User: An arginine juts from a helix of my target, an N-acetyltransferase domain-containing protein from Pseudomonadota, at a site that also includes a glycine-rich loop. The binder is a 78-residue minibinder.

Target: MTPPNTQTAVVHDAANHRFTTHVDGYEGYVEYDMDGDVLVILHTIVPAEIGGRGIGAALTAAVLRHAREHALKIRPVCSYASAYMKRHPEYADLLAPGVSDLG

Starting binder: DNESIRILRRVLKRAKAEDMSAKTFIRLYDVAKKIGDKKVIKIQEQAEDYAASGASSKNYAMAVKLLKKMIKEVKKLQ

Structure prediction before any mutation:
């Protein structure tokens, strides 16, 4: 069985305001807060043991897909997420009103 | 290309200070894209992934190591 799945499995832990993934026994996650319909991306946490593998990008992409699916806007306080959205103009429509600060 | 090296040294300084802004990430990305070398781009992607987690000095140390390697690779192409 060879499904065309190139994404790291990301689970939305809504109770703890996190998007999480588990790789090699370690946990990476994005921490967020909600401000009405705006999902505020606060932190991206990837343990060094699983760093350098694109996990931060996979987590960010999962957050953005979730926002699109649920009609949410994004305020990327996390500098990585802010840069990610700048580099990926297909997500520009998700930026919350008044977001002009990318760092 | 002296400009690319100059930019990368600024990015390295920010990574050593554990203080990378969105602009820092964009500058790193733009340099790798401008150079277009697959090895340089791979190093840039790895360094970004480590630096994305601003919670760990161990991650920043890895990013610093990779940025130093990136500078060496870019110098080889000059």
């Amino acid at each position: 069985m060879t499904p065309p799945n190139t994404q790291t499995a990301v689970v939305h832990d809504a109770a703890n305001h996190r998007f999480t993934t588990h790789v090699d026994g370690y946990e990476g996650y994005v921490e967020y807060d909600m401000d009405g319909d705006v999902l505020v991306i606060l932190h991206t946490i990837v343990p060094a043991e699983i760093g350098g593998r694109g996990i931060g990008a996979a987590l960010t992409a999962a957050v953005l897909r979730h926002a699109r699916e649920h009609a949410l806007k994004i305020r990327p306080v996390c500098s990585y997420a802010s840069a990610y959205m700048k580099r990926h103009p297909e997500y520009a429509d998700l930026l919350a009103p008044g977001v002009s600060d990318l760092g | 290309d002296n400009e690319s090296i100059r930019i990368l040294r600024r990015v390295l300084k920010r990574a050593k200070a554990e203080d990378m802004s969105a602009k820092t990430f964009i500058r790193l990305y733009d340099v790798a894209k401008k150079i277009g070398d697959k090895k340089v781009i791979k190093i840039q992607e790895q360094a970004e992934d480590y630096a994305a987690s601003g919670a760990s000095s161990k991650n920043y140390a890895m990013a610093v190591k990779l940025l130093k390697k990136m500078i060496k690779e870019v110098k080889k192409l000059q």

How do they meet?

Model: That arginine, Arg87, pairs with binder Glu48, while binder Asp49 hydrogen-bonds to the target loop's backbone from Gly52 to Gly56. All structures and binding effects here are computed with a model, not measured.

User: Is the binder mutation p.Ala52Ser harmful or helpful to the complex?

Model: Harmful, by prediction, so the starting design stays. Binder Ala52, in helix 3, rests against target Tyr80, and a polar hydroxyl may suit that ring less well. The serine variant has no reliable placement.

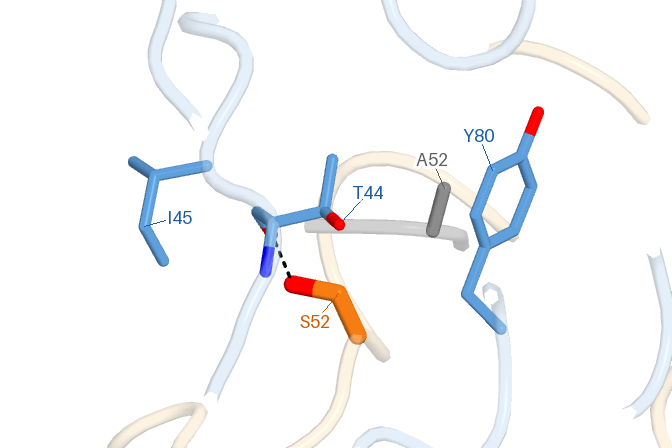
The p.Ala52Ser site, with the old side chain gray, the new one orange, and target Thr44, Ile45 and Tyr80 blue. The close-ups each come from a single predicted structure, whose polar contacts are dashed; the description keeps to bonds found in a majority of the models.

User: Describe the change in predicted affinity from p.Glu48Asp.

Model: It rises, making this the best design so far. The shorter acid in helix 3 keeps the salt bridge to target Arg87, while binder Ser53 loses its packing against target Ile45 and its hydrogen bond to Val46. These contacts don't explain the gain.

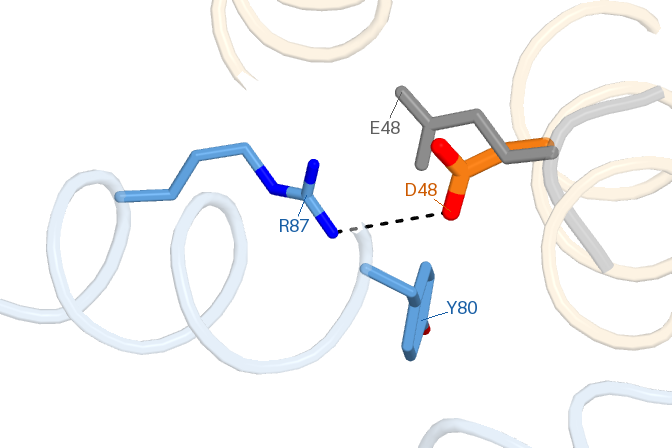
The p.Glu48Asp mutation beside target Tyr80 and Arg87.

User: Does p.Ala55Lys with p.Lys58Tyr reduce affinity for the target?

Model: Yes, predicted affinity drops sharply, and both are discarded. Binder loop residue Ala55 has no steady contact, but Lys58 in helix 4 touches target Ala48 and pairs with Glu49. The variant cannot be placed confidently. Losing that charge pair may matter, though either mutation could be responsible.

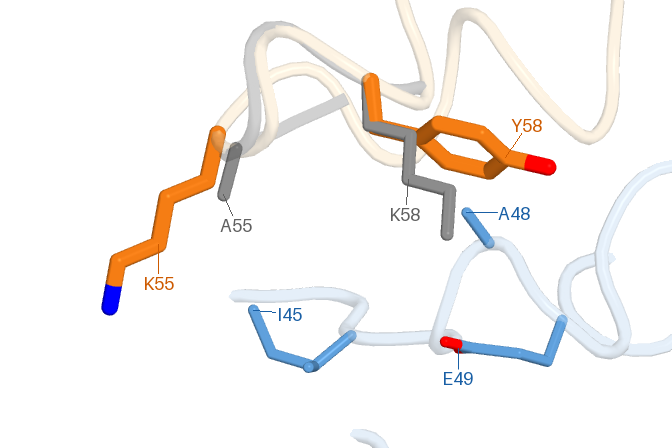
The p.Ala55Lys and p.Lys58Tyr variant laid onto the earlier pose, with target Ile45, Ala48 and Glu49.

User: Does p.Gln46Asn make this a weaker binder?

Model: Yes, much weaker in the prediction, with no dependable bound arrangement. Binder Gln46, in helix 3, lies against target Gly52, which the shorter asparagine may struggle to reach. Glutamine stays.

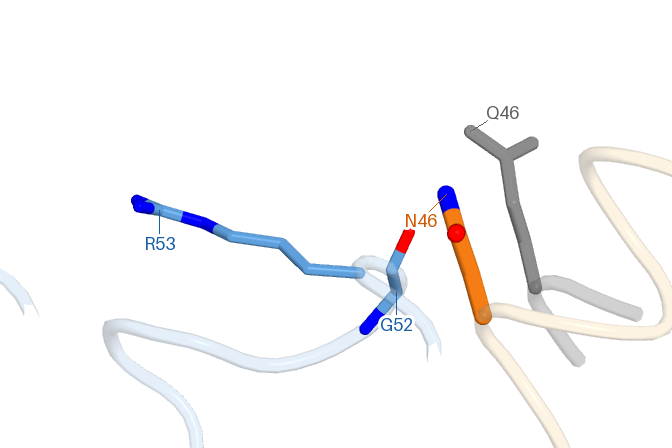
The p.Gln46Asn mutation near target Gly52 and Arg53.

User: Is p.Asn59His harmful or helpful?

Model: It is predicted to be very harmful, so asparagine remains. Binder Asn59, in helix 4, hydrogen-bonds to the backbone of target Val46 and Ala48. A ring may not fit where that small amide does, though the variant's position is uncertain.

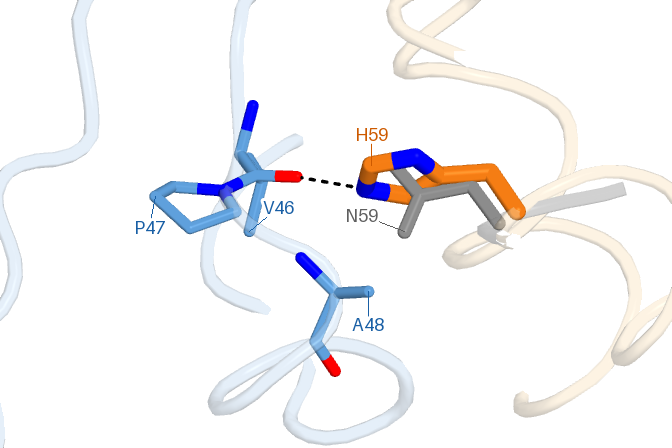
The p.Asn59His mutation with target Val46, Pro47 and Ala48.

User: How does predicted affinity change with p.Ile26Asn plus p.Gly54Ala?

Model: It rises, and both join the best design so far. In binder helix 2, Ile26 touches target Ala83 and Lys86; asparagine keeps Ala83, meets Gly103 and hydrogen-bonds to the backbone of Leu102 and Gly103. In the binder's loop, Gly54 has no steady partner, whereas Ala54 bonds backbone to backbone with target Thr44. Binder Ser53 also regains its bond to target Val46. The added hydrogen bonds plausibly help, but this round isolates neither mutation.

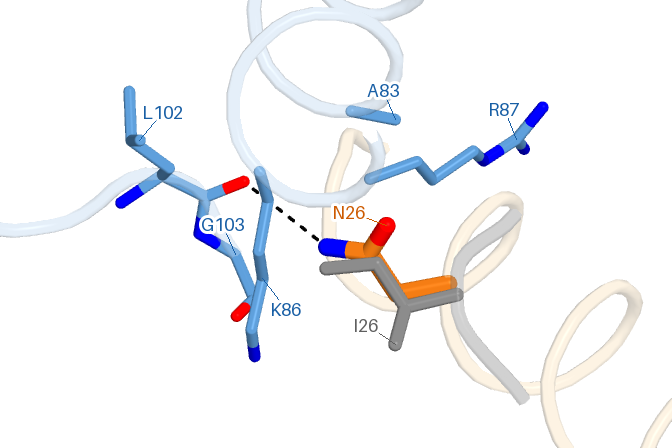
The p.Ile26Asn mutation among target Ala83, Lys86, Arg87, Leu102 and Gly103.

User: Does p.Asp48Tyr reduce affinity?

Model: Yes, by a large predicted margin, so aspartate stays. Binder Asp48 now touches target Tyr80 besides pairing with Arg87. Tyrosine yields no trustworthy complex, perhaps because it removes the charge and adds bulk.

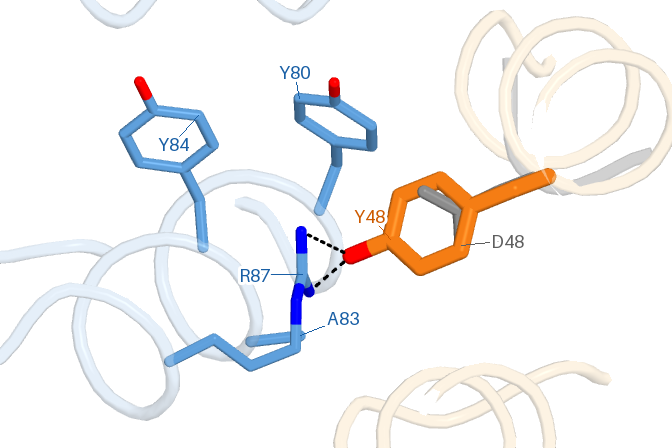
The p.Asp48Tyr mutation with target Tyr80, Ala83, Tyr84 and Arg87.

User: Does p.Tyr50Lys weaken the binder?

Model: Yes, modelled binding is far weaker, and tyrosine is retained. Binder Tyr50, in helix 3, covers target Ala48, Gly51 and Gly52 and hydrogen-bonds to the Gly51 backbone. Glycines leave backbone exposed, which probably favors a flat ring over a flexible, charged chain. The lysine variant finds no clear placement.

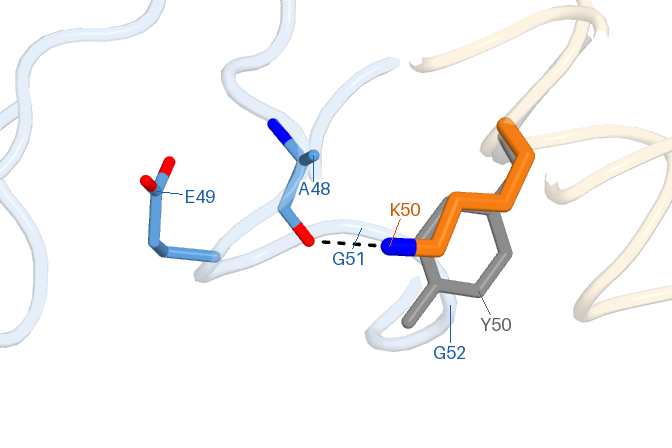
The p.Tyr50Lys mutation beside target Ala48, Glu49, Gly51 and Gly52.

User: Does p.Asp48Leu harm or help the complex?

Model: It harms the predicted complex greatly and is dropped. Leucine still touches target Tyr80 and Arg87 but cannot form aspartate's salt bridge. Together with the tyrosine result, this suggests the position needs a negative charge.

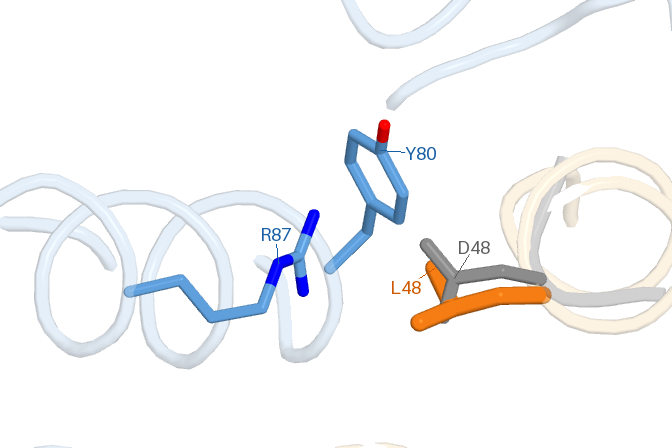
The p.Asp48Leu mutation near target Tyr80 and Arg87.

User: Describe what p.Tyr29Leu does to predicted affinity.

Model: It falls steeply, so binder Tyr29 stays in helix 2. Both side chains contact target Arg87, leaving the loss unexplained by contacts alone. An aromatic face may suit arginine's flat, charged end better.

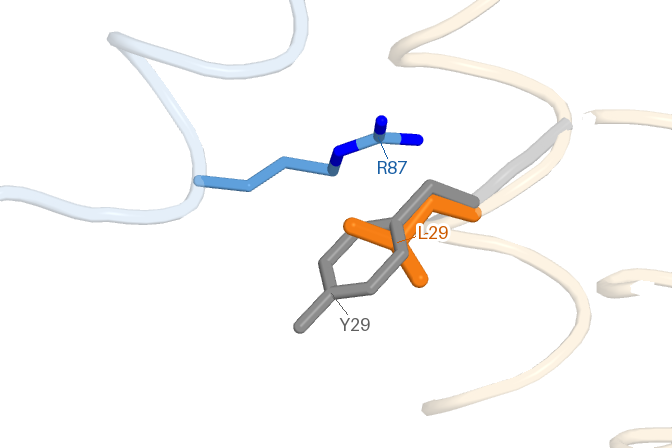
The p.Tyr29Leu mutation beside target Arg87.

User: Does p.Lys23Arg lower affinity?

Model: No, predicted affinity is about the same, and the best design so far keeps lysine. Either residue reaches from helix 2 to target Gly103, consistent with their similar length and charge.

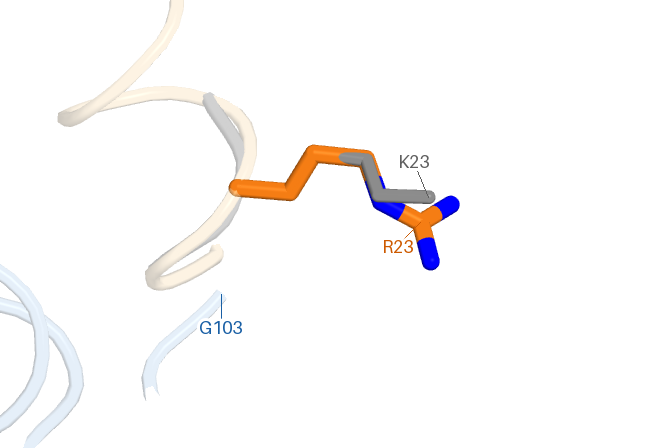
The p.Lys23Arg mutation next to target Gly103.

User: Does p.Lys58Trp make it a weaker binder?

Model: Yes, it is expected to be far weaker, so lysine remains. Tryptophan preserves the contact with target Ala48 but gives up the salt bridge to Glu49, suggesting that packing cannot replace the charge.

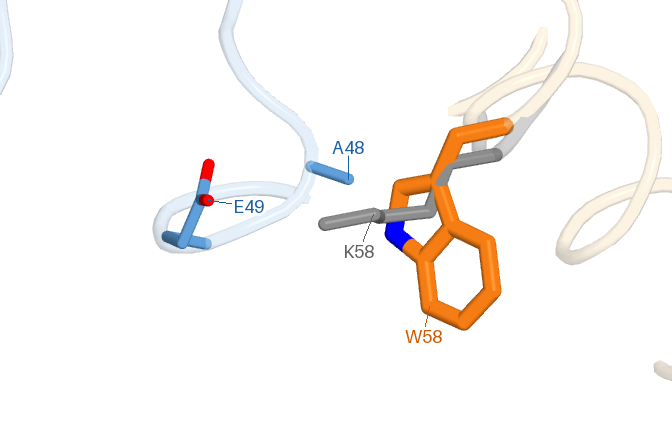
The p.Lys58Trp mutation with target Ala48 and Glu49.

User: Are p.Ala54His and p.Asn59Gln together harmful or helpful?

Model: Very harmful, as modelled, and neither is kept. Binder His54 trades the backbone bond with target Thr44 for a hydrogen bond to His43 and packing against His43 and Ile45. Binder Gln59 keeps target Val46 and Ala48 and adds Pro47. Elsewhere, binder Ser53 leaves target Val46 for Thr44, and binder Asp49 loses its bond to target Ile55. The larger residues may displace their neighbors, but their effects cannot be separated.

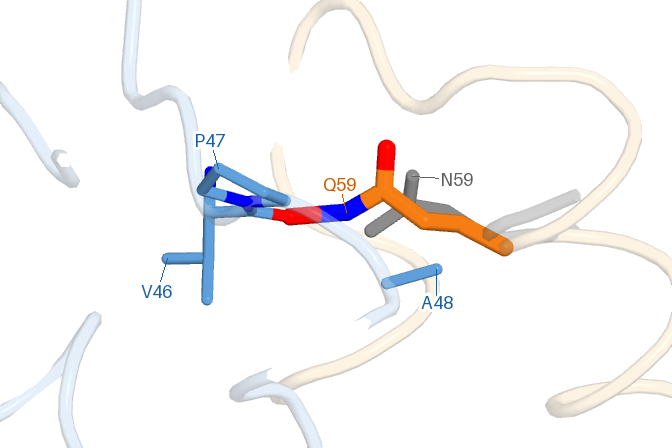
The p.Asn59Gln mutation near target Val46, Pro47 and Ala48.

User: What happens to predicted affinity with p.Ser53Ile?

Model: It falls a long way, and serine stays. Binder loop residue Ser53 nestles against target Ile45 and Val46, hydrogen-bonding to the latter's backbone. Isoleucine is bulkier and lacks a hydroxyl, which may be why no convincing complex emerges.

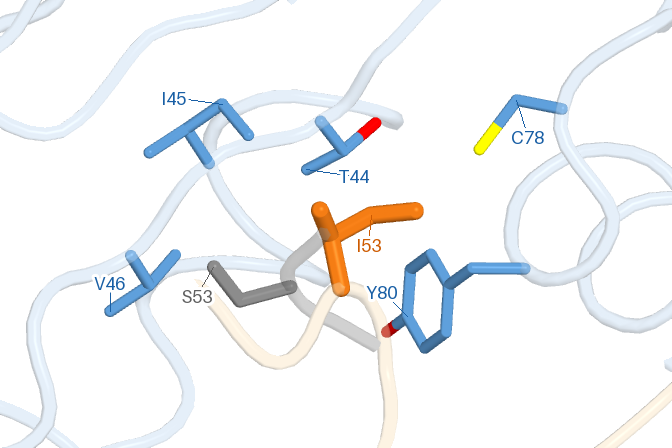
The p.Ser53Ile mutation among target Thr44, Ile45, Val46, Cys78 and Tyr80.

User: Do p.Asn26Asp and p.Tyr29Phe together reduce affinity?

Model: Yes, the computed loss is large, and both are rejected. Binder Asp26 forms a salt bridge with target Lys86, abandoning Ala83 and the backbone bonds to Leu102 and Gly103. Binder Phe29 still touches target Arg87. Each mutation removes a hydrogen-bond donor, and either could contribute.

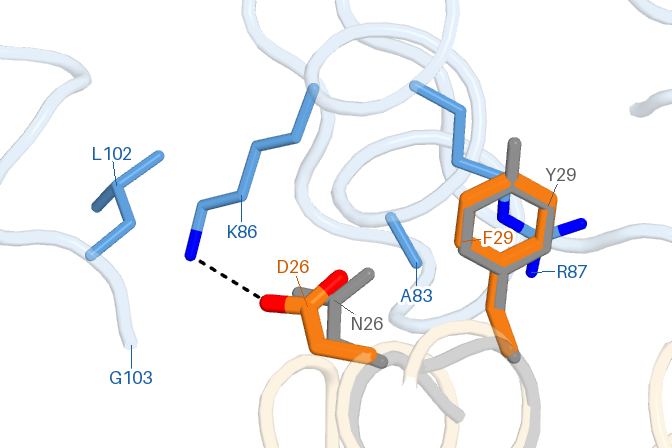
The p.Asn26Asp and p.Tyr29Phe mutations with target Ala83, Lys86, Arg87, Leu102 and Gly103.

User: Is the binder weaker with p.Phe25Gly?

Model: Yes, far weaker by prediction, so phenylalanine stays. Binder Phe25, in helix 2, lies across target Ser79, Tyr80 and Ala83, and its backbone hydrogen-bonds to Arg87. Glycine removes the ring and may loosen the helix; the variant has no reliable fit.

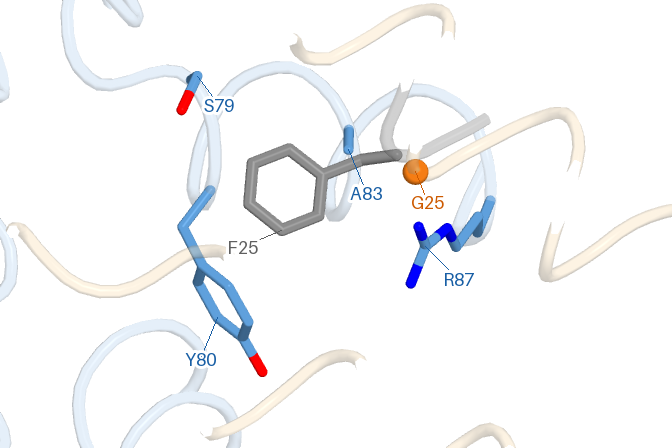
The p.Phe25Gly mutation beside target Ser79, Tyr80, Ala83 and Arg87.

User: Is p.Gln44Phe harmful or helpful?

Model: Helpful, in the prediction, and it is carried forward. Both glutamine and phenylalanine at this helix 3 position only graze target Arg87, so the contacts don't account for the improvement.

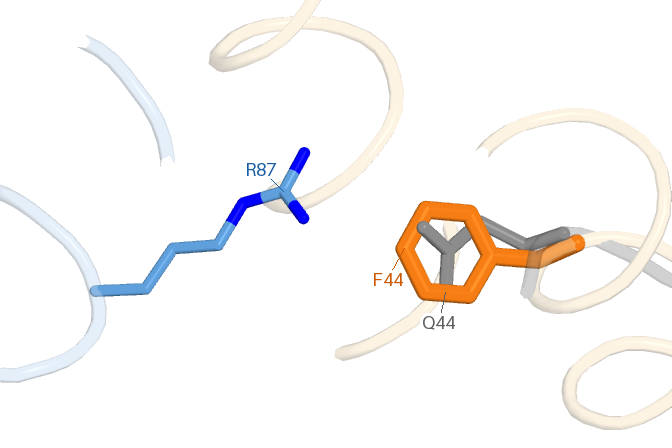
The p.Gln44Phe mutation near target Arg87.

User: Which design is best overall, and what does this target want?

Model: The best carries p.Ile26Asn, p.Gln44Phe, p.Glu48Asp and p.Gly54Ala. It is predicted to bind far better than the start, with a confidently modelled interface.

Final binder: DNESIRILRRVLKRAKAEDMSAKTFNRLYDVAKKIGDKKVIKIFEQADDYAASAASSKNYAMAVKLLKKMIKEVKKLQ

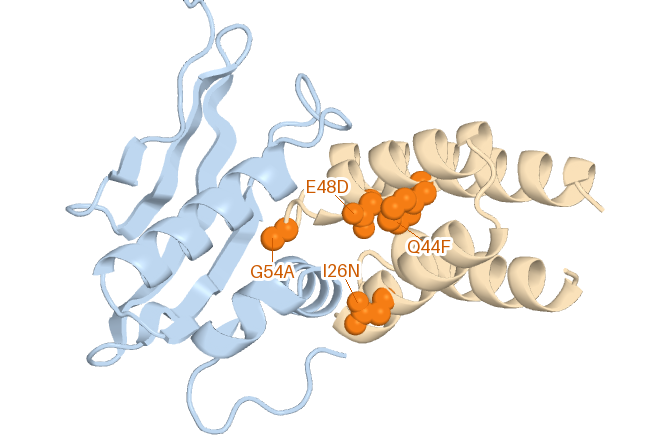
The whole final complex, with the target pale blue, the binder pale orange and side chains that differ from the start as orange spheres.

At the target helix bearing Arg87, the predictions favor a short acid at binder position 48, aromatic rings at 25 and 29, and a small, nonpolar alanine at 52. They also favor binder Phe44, for unclear reasons.

Along the target's glycine-rich loop, they favor the binder's Tyr50 ring, the long amide of Gln46, and a positive Lys58 facing target Glu49. Compact binder residues bond to the target's backbone: Ser53, Asn59, the jointly introduced Asn26 and Ala54, and Asp49, whose importance is inferred from contacts alone.

The predictions argue against removing either salt bridge, replacing the interface rings with nonaromatic residues, or enlarging binder positions 53 and 59. A variant can gain new contacts and still fare far worse, so the existing backbone hydrogen bonds appear worth preserving.